The target is the G:T/U-mismatch repair DNA glycosylase from Bacteroidota.

Target sequence: MNSIHPYIPFIPAGATRLIIGTIPPARFCNQSSKKLYDTDVDFYYGSKDNAFWGLIGEVFCEHLERSNTTKAIEKRKSLLAAHGIGITDIISECSRENQSASDDKLDVISRKDLSILLIEHPSITTLIYTSEFVKIEVNKHFKSFHHIDKENKKKQSLKIDGKMYQVRILYSPSPSGLRNLGVDGLNKRLNQYKDFLFAD

Starting nanobody, numbered sequentially along the chain: QVQLQESGGGLVQAGGSLRLSCAASGSTSNIIFTGWYRQAPGKEREQVAGIFSGGFTLYADSVKGRFTISRDNDTVYLQMNSLKPEDTAVYYCAAIARVGPNIFNLQAYWGQGTQVTVSS

Predicted structure:
């Protein structure tokens, strides 16, 4: 069945970086709830199975409790706000093959209006994609092409409505992106997250 | 430097349980992640479970619901229940630690391994 995105964007005043993901797992999107688990957080990347907030907590040296509570949500929002980081997703509605959480099993029906979001928040100069799938969907939405840095394919740029944005593509924090991850692979991800998310 | 010592391996019947321990020594306050990895004969090493210093845990799909990773001080445990013959492997503990309090250099450390054998 169709998944409808459950959250509005969270963009703190003066944010300079915007994290753009895809859409939460189906259990976060369903009206006839399969109930969130006690260790889910009802927020972007709040799945108990997703490493995103674990990685973020390590990058910013913050303890981010995994609980289905308002306090856990507010801690994450406060952390983003303290670092000038907004968060949203590109997909507004999709259908899923066999209720898969995998990005390559999504059939995108509609996308969020990123143009109006960026106009409303002109301090944003950097877009941080949580996967290559996000880039594909942004390309479709804007009918534009990214310019790829010769030395680091995870660093790119994109022109939207006459303004140039720096683009940074994270290694995916999803369970499928973590499959067969060794210690060296995790170390590489932590270092990239620190480089792309942490303001000097 | 961080040193890791695994213990708790052995021979167990299918359906049984074992608890692995990974005791860390040295500069343990700099550890941000500890994981359990396994390598069966003729197979590549794979991640089994991991725990971040903040308590977030990761599991391979093949062990979810049967294995539990936990931490008590400088020791990380892997409780392995409902063991199957395909869980037979050498189990390694590994940690990732910060080099210095304000530097983004991360370094990986490995234990020597402990054998787990599950008989049918």
């Amino acid at each position: 069945m169709n998944s409808i995105h459950p959250y509005i964007p969270f963009i703190p005043a003066g944010a300079t970086r915007l994290i753009i993901g895809t859409i939460p797992p189906a259990r976060f999107c369903n009206q006839s709830s399969k109930k969130l688990y006690d260790t889910d957080v009802d927020f972007y990347y709040g799945s108990k199975d997703n490493a995103f907030w674990g990685l973020i907590g390590e990058v910013f040296c913050e303890h981010l409790e995994r609980s289905n509570t308002t306090k856990a949500i507010e801690k994450r929002k406060s952390l983003l706000a303290a670092h000038g980081i907004g968060i949203t997703d590109i997909i507004s509605e999709c259908s899923r093959e066999n209720q898969s959480a995998s990005d390559d099993k999504l059939d995108v029906i509609s996308r969020k209006d990123l143009s109006i979001l960026l106009i409303e928040h002109p301090s944003i100069t950097t877009l941080i994609y949580t996967s290559e799938f996000v880039k594909i969907e942004v390309n479709k939405h804007f009918k534009s092409f990214h310019h790829i840095d010769k030395e680091n394919k995870k660093k790119q740029s994109l022109k939207i409505d006459g303004k140039m944005y720096q683009v940074r593509i994270l290694y995916s924090p999803s369970p499928s992106g973590l499959r067969n991850l060794g210690v060296d692979g995790l170390n590489k991800r932590l270092n990239q997250y620190k480089d792309f998310l942490f303001a000097d | 430097q961080v040193q890791l010592q695994e213990s708790g391996g052995g021979l167990v019947q299918a359906g049984g349980s074992l608890r692995l321990s990974c005791a860390a020594s040295g500069s343990t306050s700099n550890i941000i992640f500890t994981g359990w990895y396994r390598q069966a004969p003729g197979k590549e090493r794979e991640q089994v479970a991991g725990i971040f210093s903040g308590g977030f845990t990761l599991y391979a799909d093949s062990v979810k619901g049967r294995f539990t990773i936990s931490r008590d001080n400088d020791t990380v445990y892997l409780q392995m229940n409902s063991l199957k013959p395909e869980d037979t492997a050498v189990y390694y503990c590994a940690a990732i630690a910060r080099v210095g309090p304000n530097i983004f250099n991360l370094q990986a450390y490995w234990g020597q391994g402990t054998q787990v054998t599950v008989s049918s």

All structures and effects described here are computed predictions, and none has been measured in the laboratory.

The first mutant changes isoleucine 103 to glutamine in the binder's CDR3, where the isoleucine only grazes target Lys194. Against the target, this makes for a better binder in the prediction. The glutamine rests against target Cys61. A polar side chain may be more comfortable than a greasy one at a position with so little contact, although the gain could also come from the new neighbor. This mutant becomes the template, the best design so far, on which further changes are made and against which they are judged.

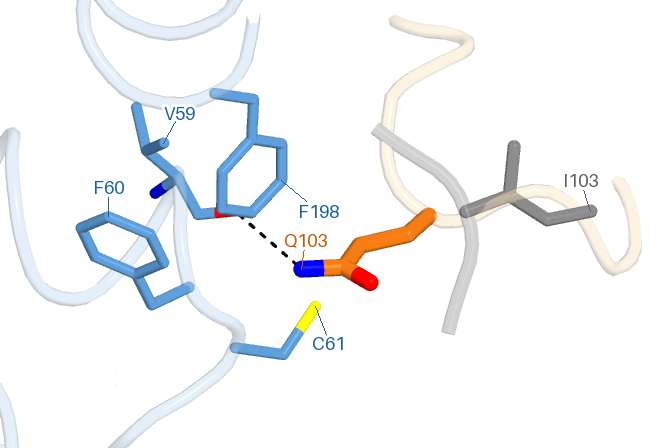
Isoleucine 103 to glutamine near target Val59, Phe60, Cys61 and Phe198, with the old binder overlaid on the new pose, the old side chain gray, the new one orange and target residues blue. Dashes in these pictures mark polar contacts in a single prediction; the discussion ignores those that don't recur across predictions.

Now consider phenylalanine 56 to glutamine in CDR2. The ring lies against target Asp49, Asn50, Ala51 and Arg66. The predicted affinity of this variant, set against the template, comes out far behind. No reliable binding arrangement emerges, so there are no new contacts to interpret. The ring's neighbors are mostly polar, but a flexible amide apparently cannot replace its broad, flat surface. Phe56 stays.

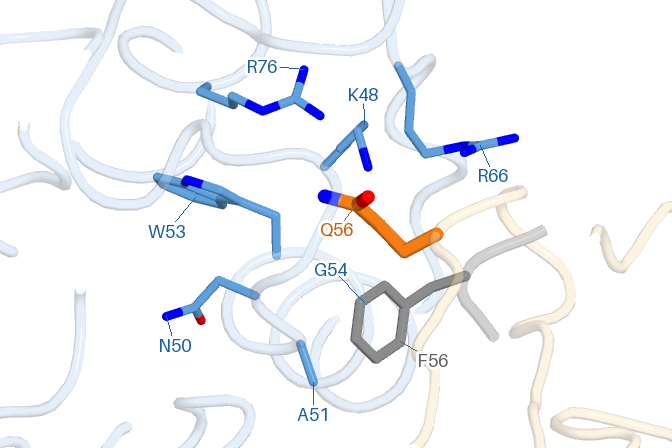
Phenylalanine 56 to glutamine, with target Asn50, Ala51, Gly54 and Arg66.

Changing phenylalanine 56 to valine puts a smaller nonpolar group at that same patch of Asp49, Asn50, Ala51 and Arg66. Carrying valine, the nanobody is predicted to be a weaker binder than the template. The valine touches target Gly54 and Arg66, and the whole binder shifts. Binder Leu106 gains contact with target Asn187, but Ile32 leaves target Leu190, Ile96 leaves target Asn187, and Phe104 loses its backbone hydrogen bond to target Lys194. Hydrophobicity alone seems insufficient here, and the size and shape of the ring probably help seat the binder. The change is dropped.

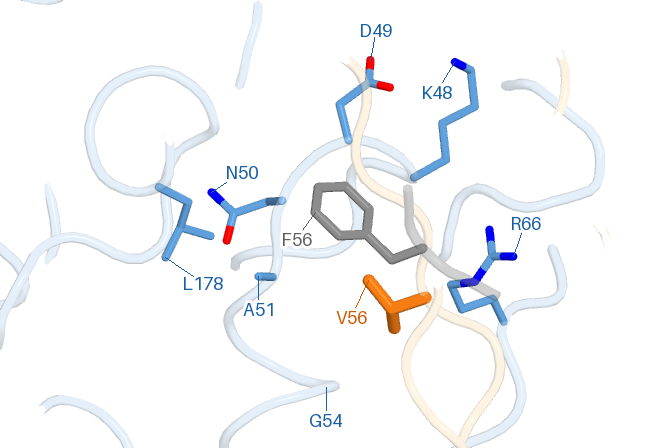
Phenylalanine 56 to valine, with target Asp49, Asn50, Ala51, Gly54 and Arg66.

In CDR3, the next change is phenylalanine 104 to aspartate. The phenylalanine contacts target Lys194 and Phe198, and its backbone hydrogen-bonds to the lysine. According to the prediction, aspartate makes the binder worse at holding the target. It only brushes Lys194, while the contact with target Asn187 again passes from binder Ile96 to Leu106. A nearby opposite charge does not guarantee a salt bridge. Lysine also has a long hydrocarbon stem, which is probably what suits a nonpolar partner. The template keeps Phe104.

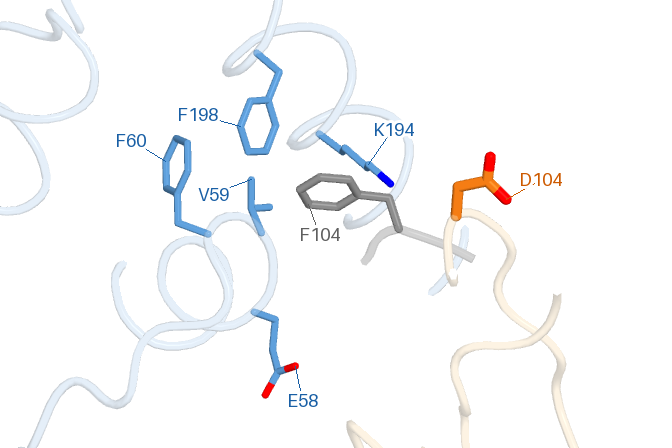
Phenylalanine 104 to aspartate, with target Glu58, Val59, Lys194 and Phe198.

In CDR1 we change isoleucine 32 to leucine, at a position that leans on target Glu58 and Leu190. This change is expected to lower affinity for the target sharply, and the model finds no dependable pose. The two residues are isomers that differ in where the side chain branches. That difference may matter in this particular template, but without a trustworthy structure the size of the loss is unexplained. Ile32 is retained.

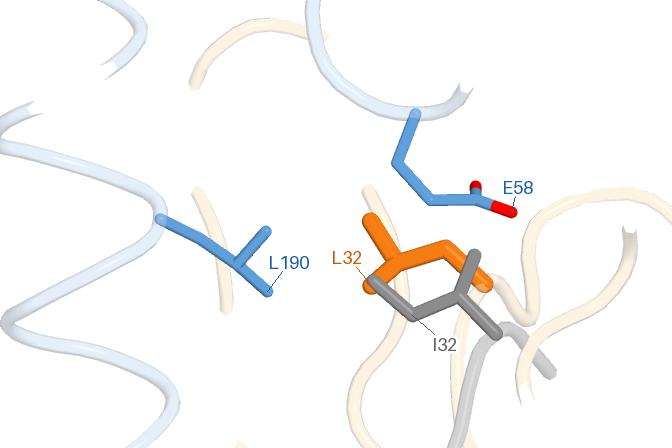
Isoleucine 32 to leucine, with target Glu58 and Leu190.

The following mutant changes alanine 108 to aspartate in CDR3, where the alanine sits against target Val183. The modelled result is a better binder. The aspartate still contacts Val183, and the differences appear elsewhere. Binder Phe104 gains contact with target Leu190 and a backbone hydrogen bond to target Asn191, and Leu106 reaches target Leu186. Meanwhile, framework Tyr37 leaves target Gly182 and Val183, and Ile96 leaves target Asn187. A carboxylate beside a valine offers no obvious benefit, so the gain may come indirectly from a resettling of CDR3. Asp108 joins Gln103 in the template.

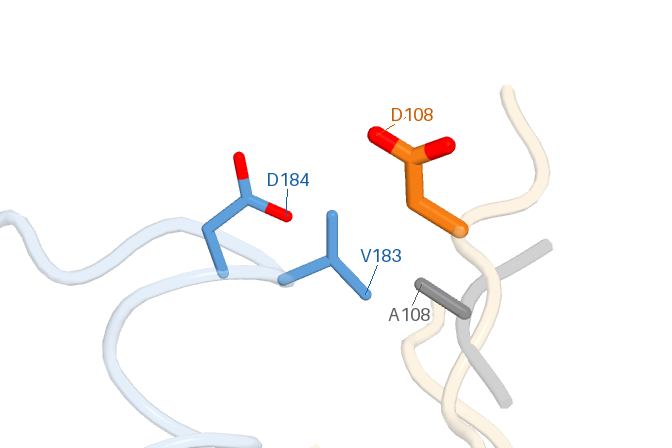
Alanine 108 to aspartate, with target Val183 and Asp184.

Next comes phenylalanine 104 to asparagine. In the current template, the ring touches target Val59, Leu190, Asn191 and Lys194, and the backbone bonds to Asn191. The computed affinity of the asparagine variant falls far behind that of the template. Only a glancing contact with Lys194 remains. Since a neutral amide also fares badly, the aspartate's charge is unlikely to be the whole problem. Both short polar side chains probably fail to cover this largely nonpolar surface. The template is unchanged.

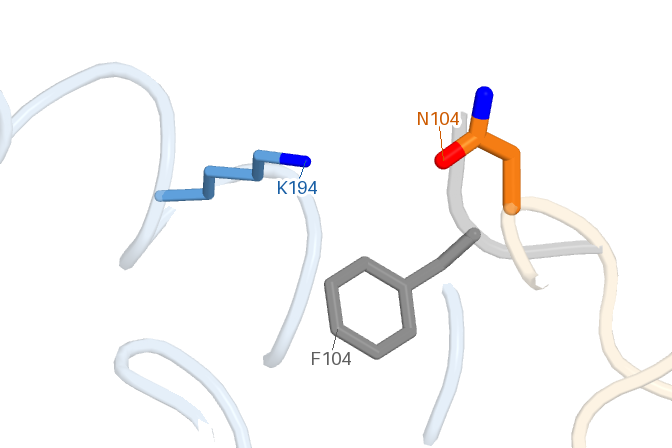
Phenylalanine 104 to asparagine near target Lys194, with the old binder overlaid on the new pose.

Back in CDR2, we change phenylalanine 56 to serine, where the ring now lies on target Asp49, Asn50 and Ala51. With serine, the nanobody is predicted to be a much weaker binder than the template. The small side chain merely skims target Lys48, Asn50, Ala51, Gly54 and Arg66. Binder Phe52 picks up contact with target Ala51, but Phe104 loses its backbone bond to target Asn191. Both polar replacements at position 56 cost more than valine does, suggesting that nonpolar character helps and a large ring helps more. Phe56 is kept.

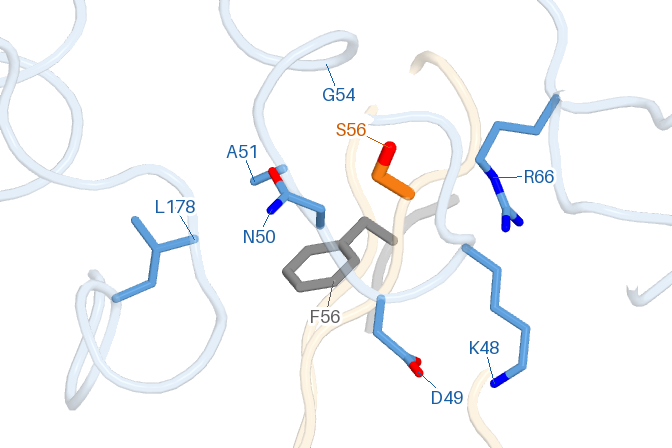
Phenylalanine 56 to serine, with target Lys48, Asp49, Asn50, Ala51 and Arg66.

Another mutant changes isoleucine 96 to phenylalanine in CDR3. The isoleucine rests on target Gly182, Val183 and Leu186. In the model, phenylalanine makes the binder better at holding the target. The ring meets the same residues and plausibly covers them more fully, since glycine has no side chain and leaves room for a flat group. New hydrogen bonds run from the backbone of framework Gln47 to target Asn180 and from the backbone of Leu106 to target Asn187. The gain comes even though binder Arg98 loses its salt bridge and hydrogen bond to target Glu58. Phe96 enters the template.

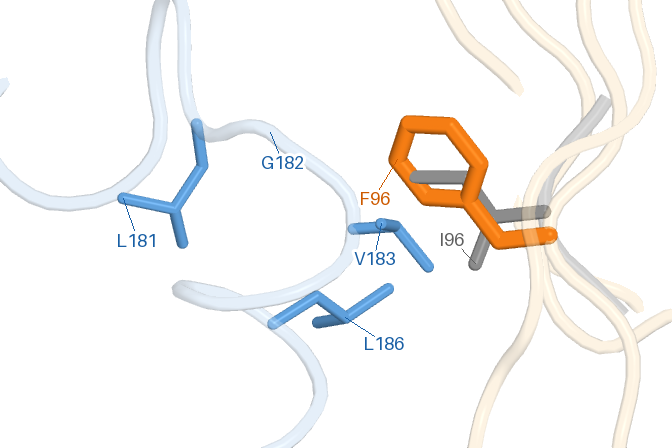
Isoleucine 96 to phenylalanine, with target Leu181, Gly182, Val183 and Leu186.

Now take tyrosine 59 to tryptophan in CDR2, where the tyrosine makes only marginal contact with target Arg179. The change is expected to leave affinity essentially intact. Tryptophan is just as distant a partner for the arginine, so the larger ring presumably finds no extra surface to bury. Tyr59 remains.

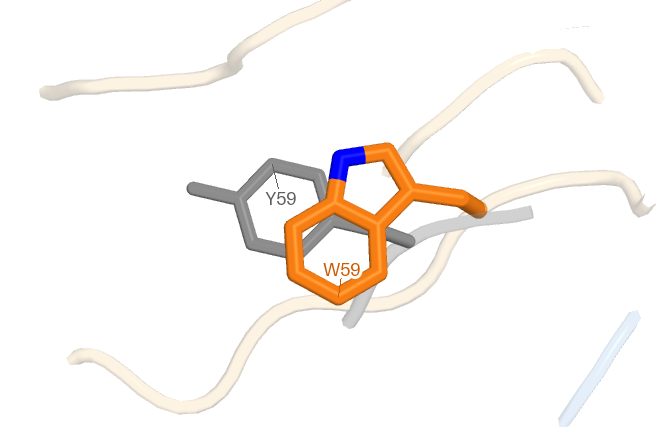
Tyrosine 59 to tryptophan, with no target residue near enough to be drawn.

The change of proline 101 to glycine involves a CDR3 residue with no persistent contact with the target. It makes for a practically unchanged binder in the prediction. Glycine makes no lasting contact either. Proline restricts the backbone and glycine frees it, so the modelled interface seems to depend little on stiffness at this point in the loop. The template keeps its proline.

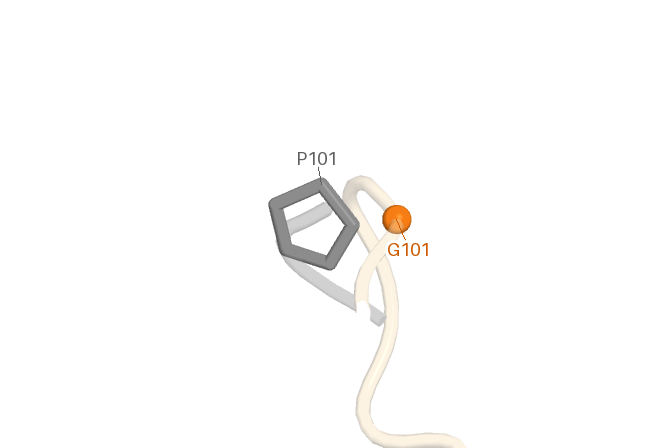
Proline 101 to glycine, with no target residue within drawing range.

In the binder's CDR2, we next change glycine 54 to phenylalanine. The glycine offers a backbone hydrogen bond to target Glu58. Set against the template, this variant comes out ahead in predicted affinity. The new ring lies across target Ala51, Gly54, Leu55 and Glu58, and its backbone bonds to target Arg66. Binder Phe56 reaches target Pro175 and Arg98 recovers its bonds to target Glu58, though the Gln47 backbone bond to target Asn180 is lost. The small alanine and glycine of this target helix probably leave a shallow hollow that a ring can fill. Phe54 is carried forward.

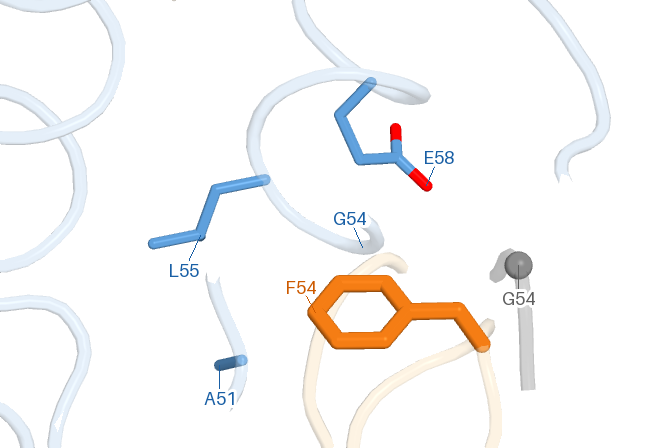
Binder glycine 54 to phenylalanine, with target Ala51, Gly54, Leu55 and Glu58.

Consider arginine 98 to tryptophan in CDR3. The arginine forms a salt bridge with target Glu58 and a hydrogen bond to its backbone. Carrying tryptophan, the nanobody is predicted to bind about as well as the template. The indole settles against target Leu190. Binder Phe104 leaves target Glu58, but gains side-chain contact with Asn191 and a backbone bond to Asn187. Nonpolar contact may compensate for the lost charge pair, or the salt bridge may contribute little to begin with. With no clear gain, Arg98 stays.

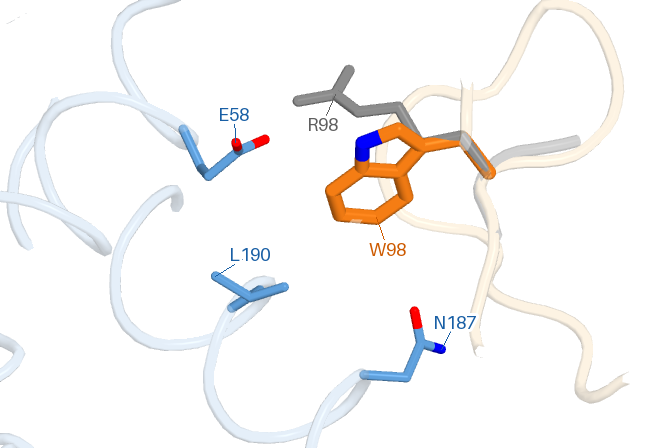
Arginine 98 to tryptophan, with target Glu58, Asn187 and Leu190.

The next mutant changes phenylalanine 54 to arginine, replacing the ring that covers target Ala51, Gly54, Leu55 and Glu58 and bonds to Arg66 through its backbone. The prediction is that arginine makes the binder worse at holding the target. It lies along target Glu58 and Cys61, hydrogen-bonds to the backbone of Cys61, and uses its own backbone to bond to Glu58 and His63, but forms no salt bridge. Binder Phe33 and Tyr37 pick up target Leu181, while Gly55 loses its bond to target Arg66 and Phe56 leaves target Asp49. The new polar contacts apparently do not repay the uncovering of the hollow. The template retains Phe54.

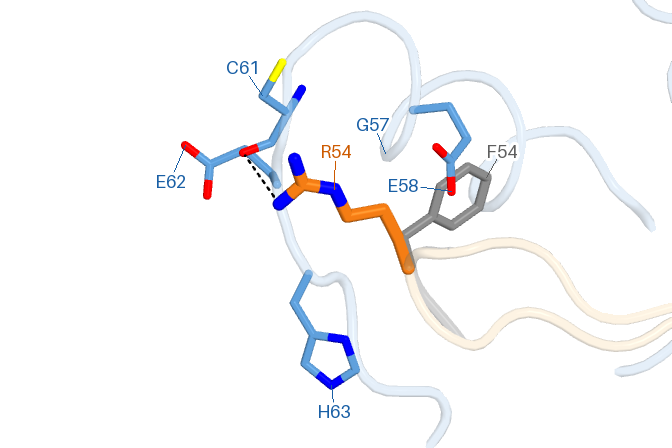
Phenylalanine 54 to arginine near target Glu58, Cys61 and His63, with the old binder overlaid on the new pose.

We return to isoleucine 32 to leucine, now in a template where the isoleucine touches only target Glu58. Here the change is expected to leave affinity about where it is. Leucine keeps that contact, although binder Ser53 loses its hydrogen bond to Glu58, Arg98 loses its bond to that residue's backbone, and Phe54 leaves target Leu55. Recall the large predicted loss from the same change earlier. Asp108, Phe96 and Phe54 have been added since, and may together make the pose less reliant on position 32. The effect of a change depends on its background. Ile32 is kept.

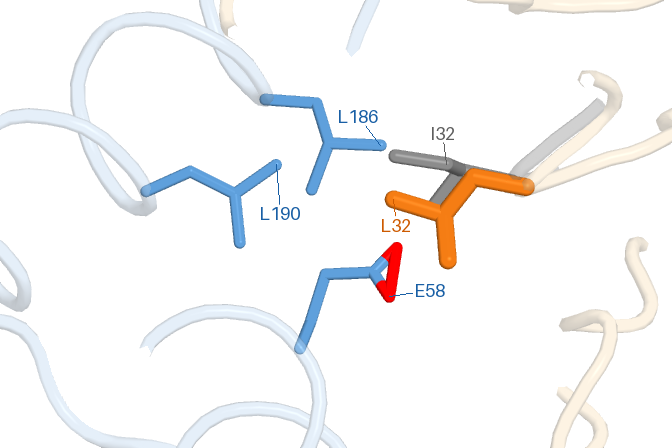
Isoleucine 32 to leucine, with target Glu58, Leu186 and Leu190.

Now we change phenylalanine 104 to valine. The ring contacts target Glu58, Val59, Leu190 and Lys194, with a backbone bond to Asn191. Against the target, valine makes for a similar binder in the model. It rests on target Asn191 and Lys194. Binder Tyr37, Gln47 and Asn102 gain contacts with target Leu181, Asn180 and Cys61 respectively, while Phe54 leaves target Leu55. Alongside aspartate and asparagine, this suggests that nonpolar character matters more than aromaticity here, though those mutants were made on earlier templates. Phe104 remains.

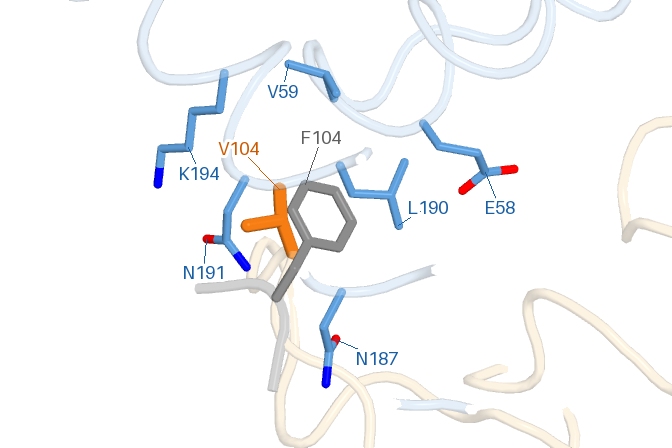
Phenylalanine 104 to valine, with target Val59, Leu190, Asn191 and Lys194.

Another CDR3 change is glutamine 107 to phenylalanine, where the glutamine just brushes target Val183. The predicted affinity of this variant comes out about even with the template. The ring likewise only skims Val183, and binder Phe54 loses its backbone bond to target Arg66. Added hydrophobic bulk seems to achieve little where it cannot settle onto the target. The change is not adopted.

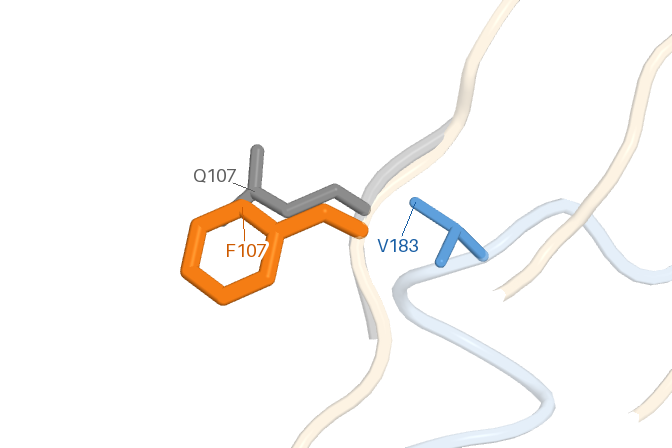
Glutamine 107 to phenylalanine, with target Val183.

The best design overall combines isoleucine 103 to glutamine, alanine 108 to aspartate, isoleucine 96 to phenylalanine and glycine 54 to phenylalanine. It is predicted to be a far better binder than the starting nanobody, and its interface is modelled with confidence.

Final sequence: QVQLQESGGGLVQAGGSLRLSCAASGSTSNIIFTGWYRQAPGKEREQVAGIFSFGFTLYADSVKGRFTISRDNDTVYLQMNSLKPEDTAVYYCAAFARVGPNQFNLQDYWGQGTQVTVSS

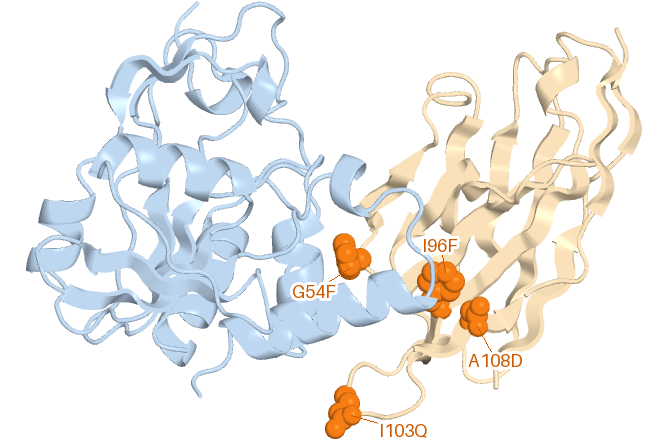
The whole final complex, with the target pale blue, the binder pale orange and the side chains that differ from the start shown as orange spheres.

For this target, the predictions favor nonpolar coverage of two helical stretches and their adjoining loops. In CDR2, they favor aromatic rings at binder position 54, over target Ala51, Gly54 and Leu55, and at position 56, over target Asp49 to Ala51 and Pro175. Binder Phe52 and Leu58 add contact around target Leu178, though neither is varied here. In CDR3, they favor phenylalanine at 96 against target Gly182 and Val183, and a nonpolar residue at 104 beside target Lys194, with Leu106 resting on target Leu186 and Asn187. Glutamine at 103 and aspartate at 108 are also preferred, for less clear reasons: Gln103 holds no firm target contact in the final model.

Binder Ser53 and Arg98 bond to target Glu58, but the salt bridge appears replaceable. The changes tried at binder positions 59, 101 and 107 make little difference, and isoleucine is the safer choice at 32. The predictions argue against small or polar residues at 56, short polar residues at 104 and arginine at 54, each of which gives up nonpolar contact even though charged target residues lie close by.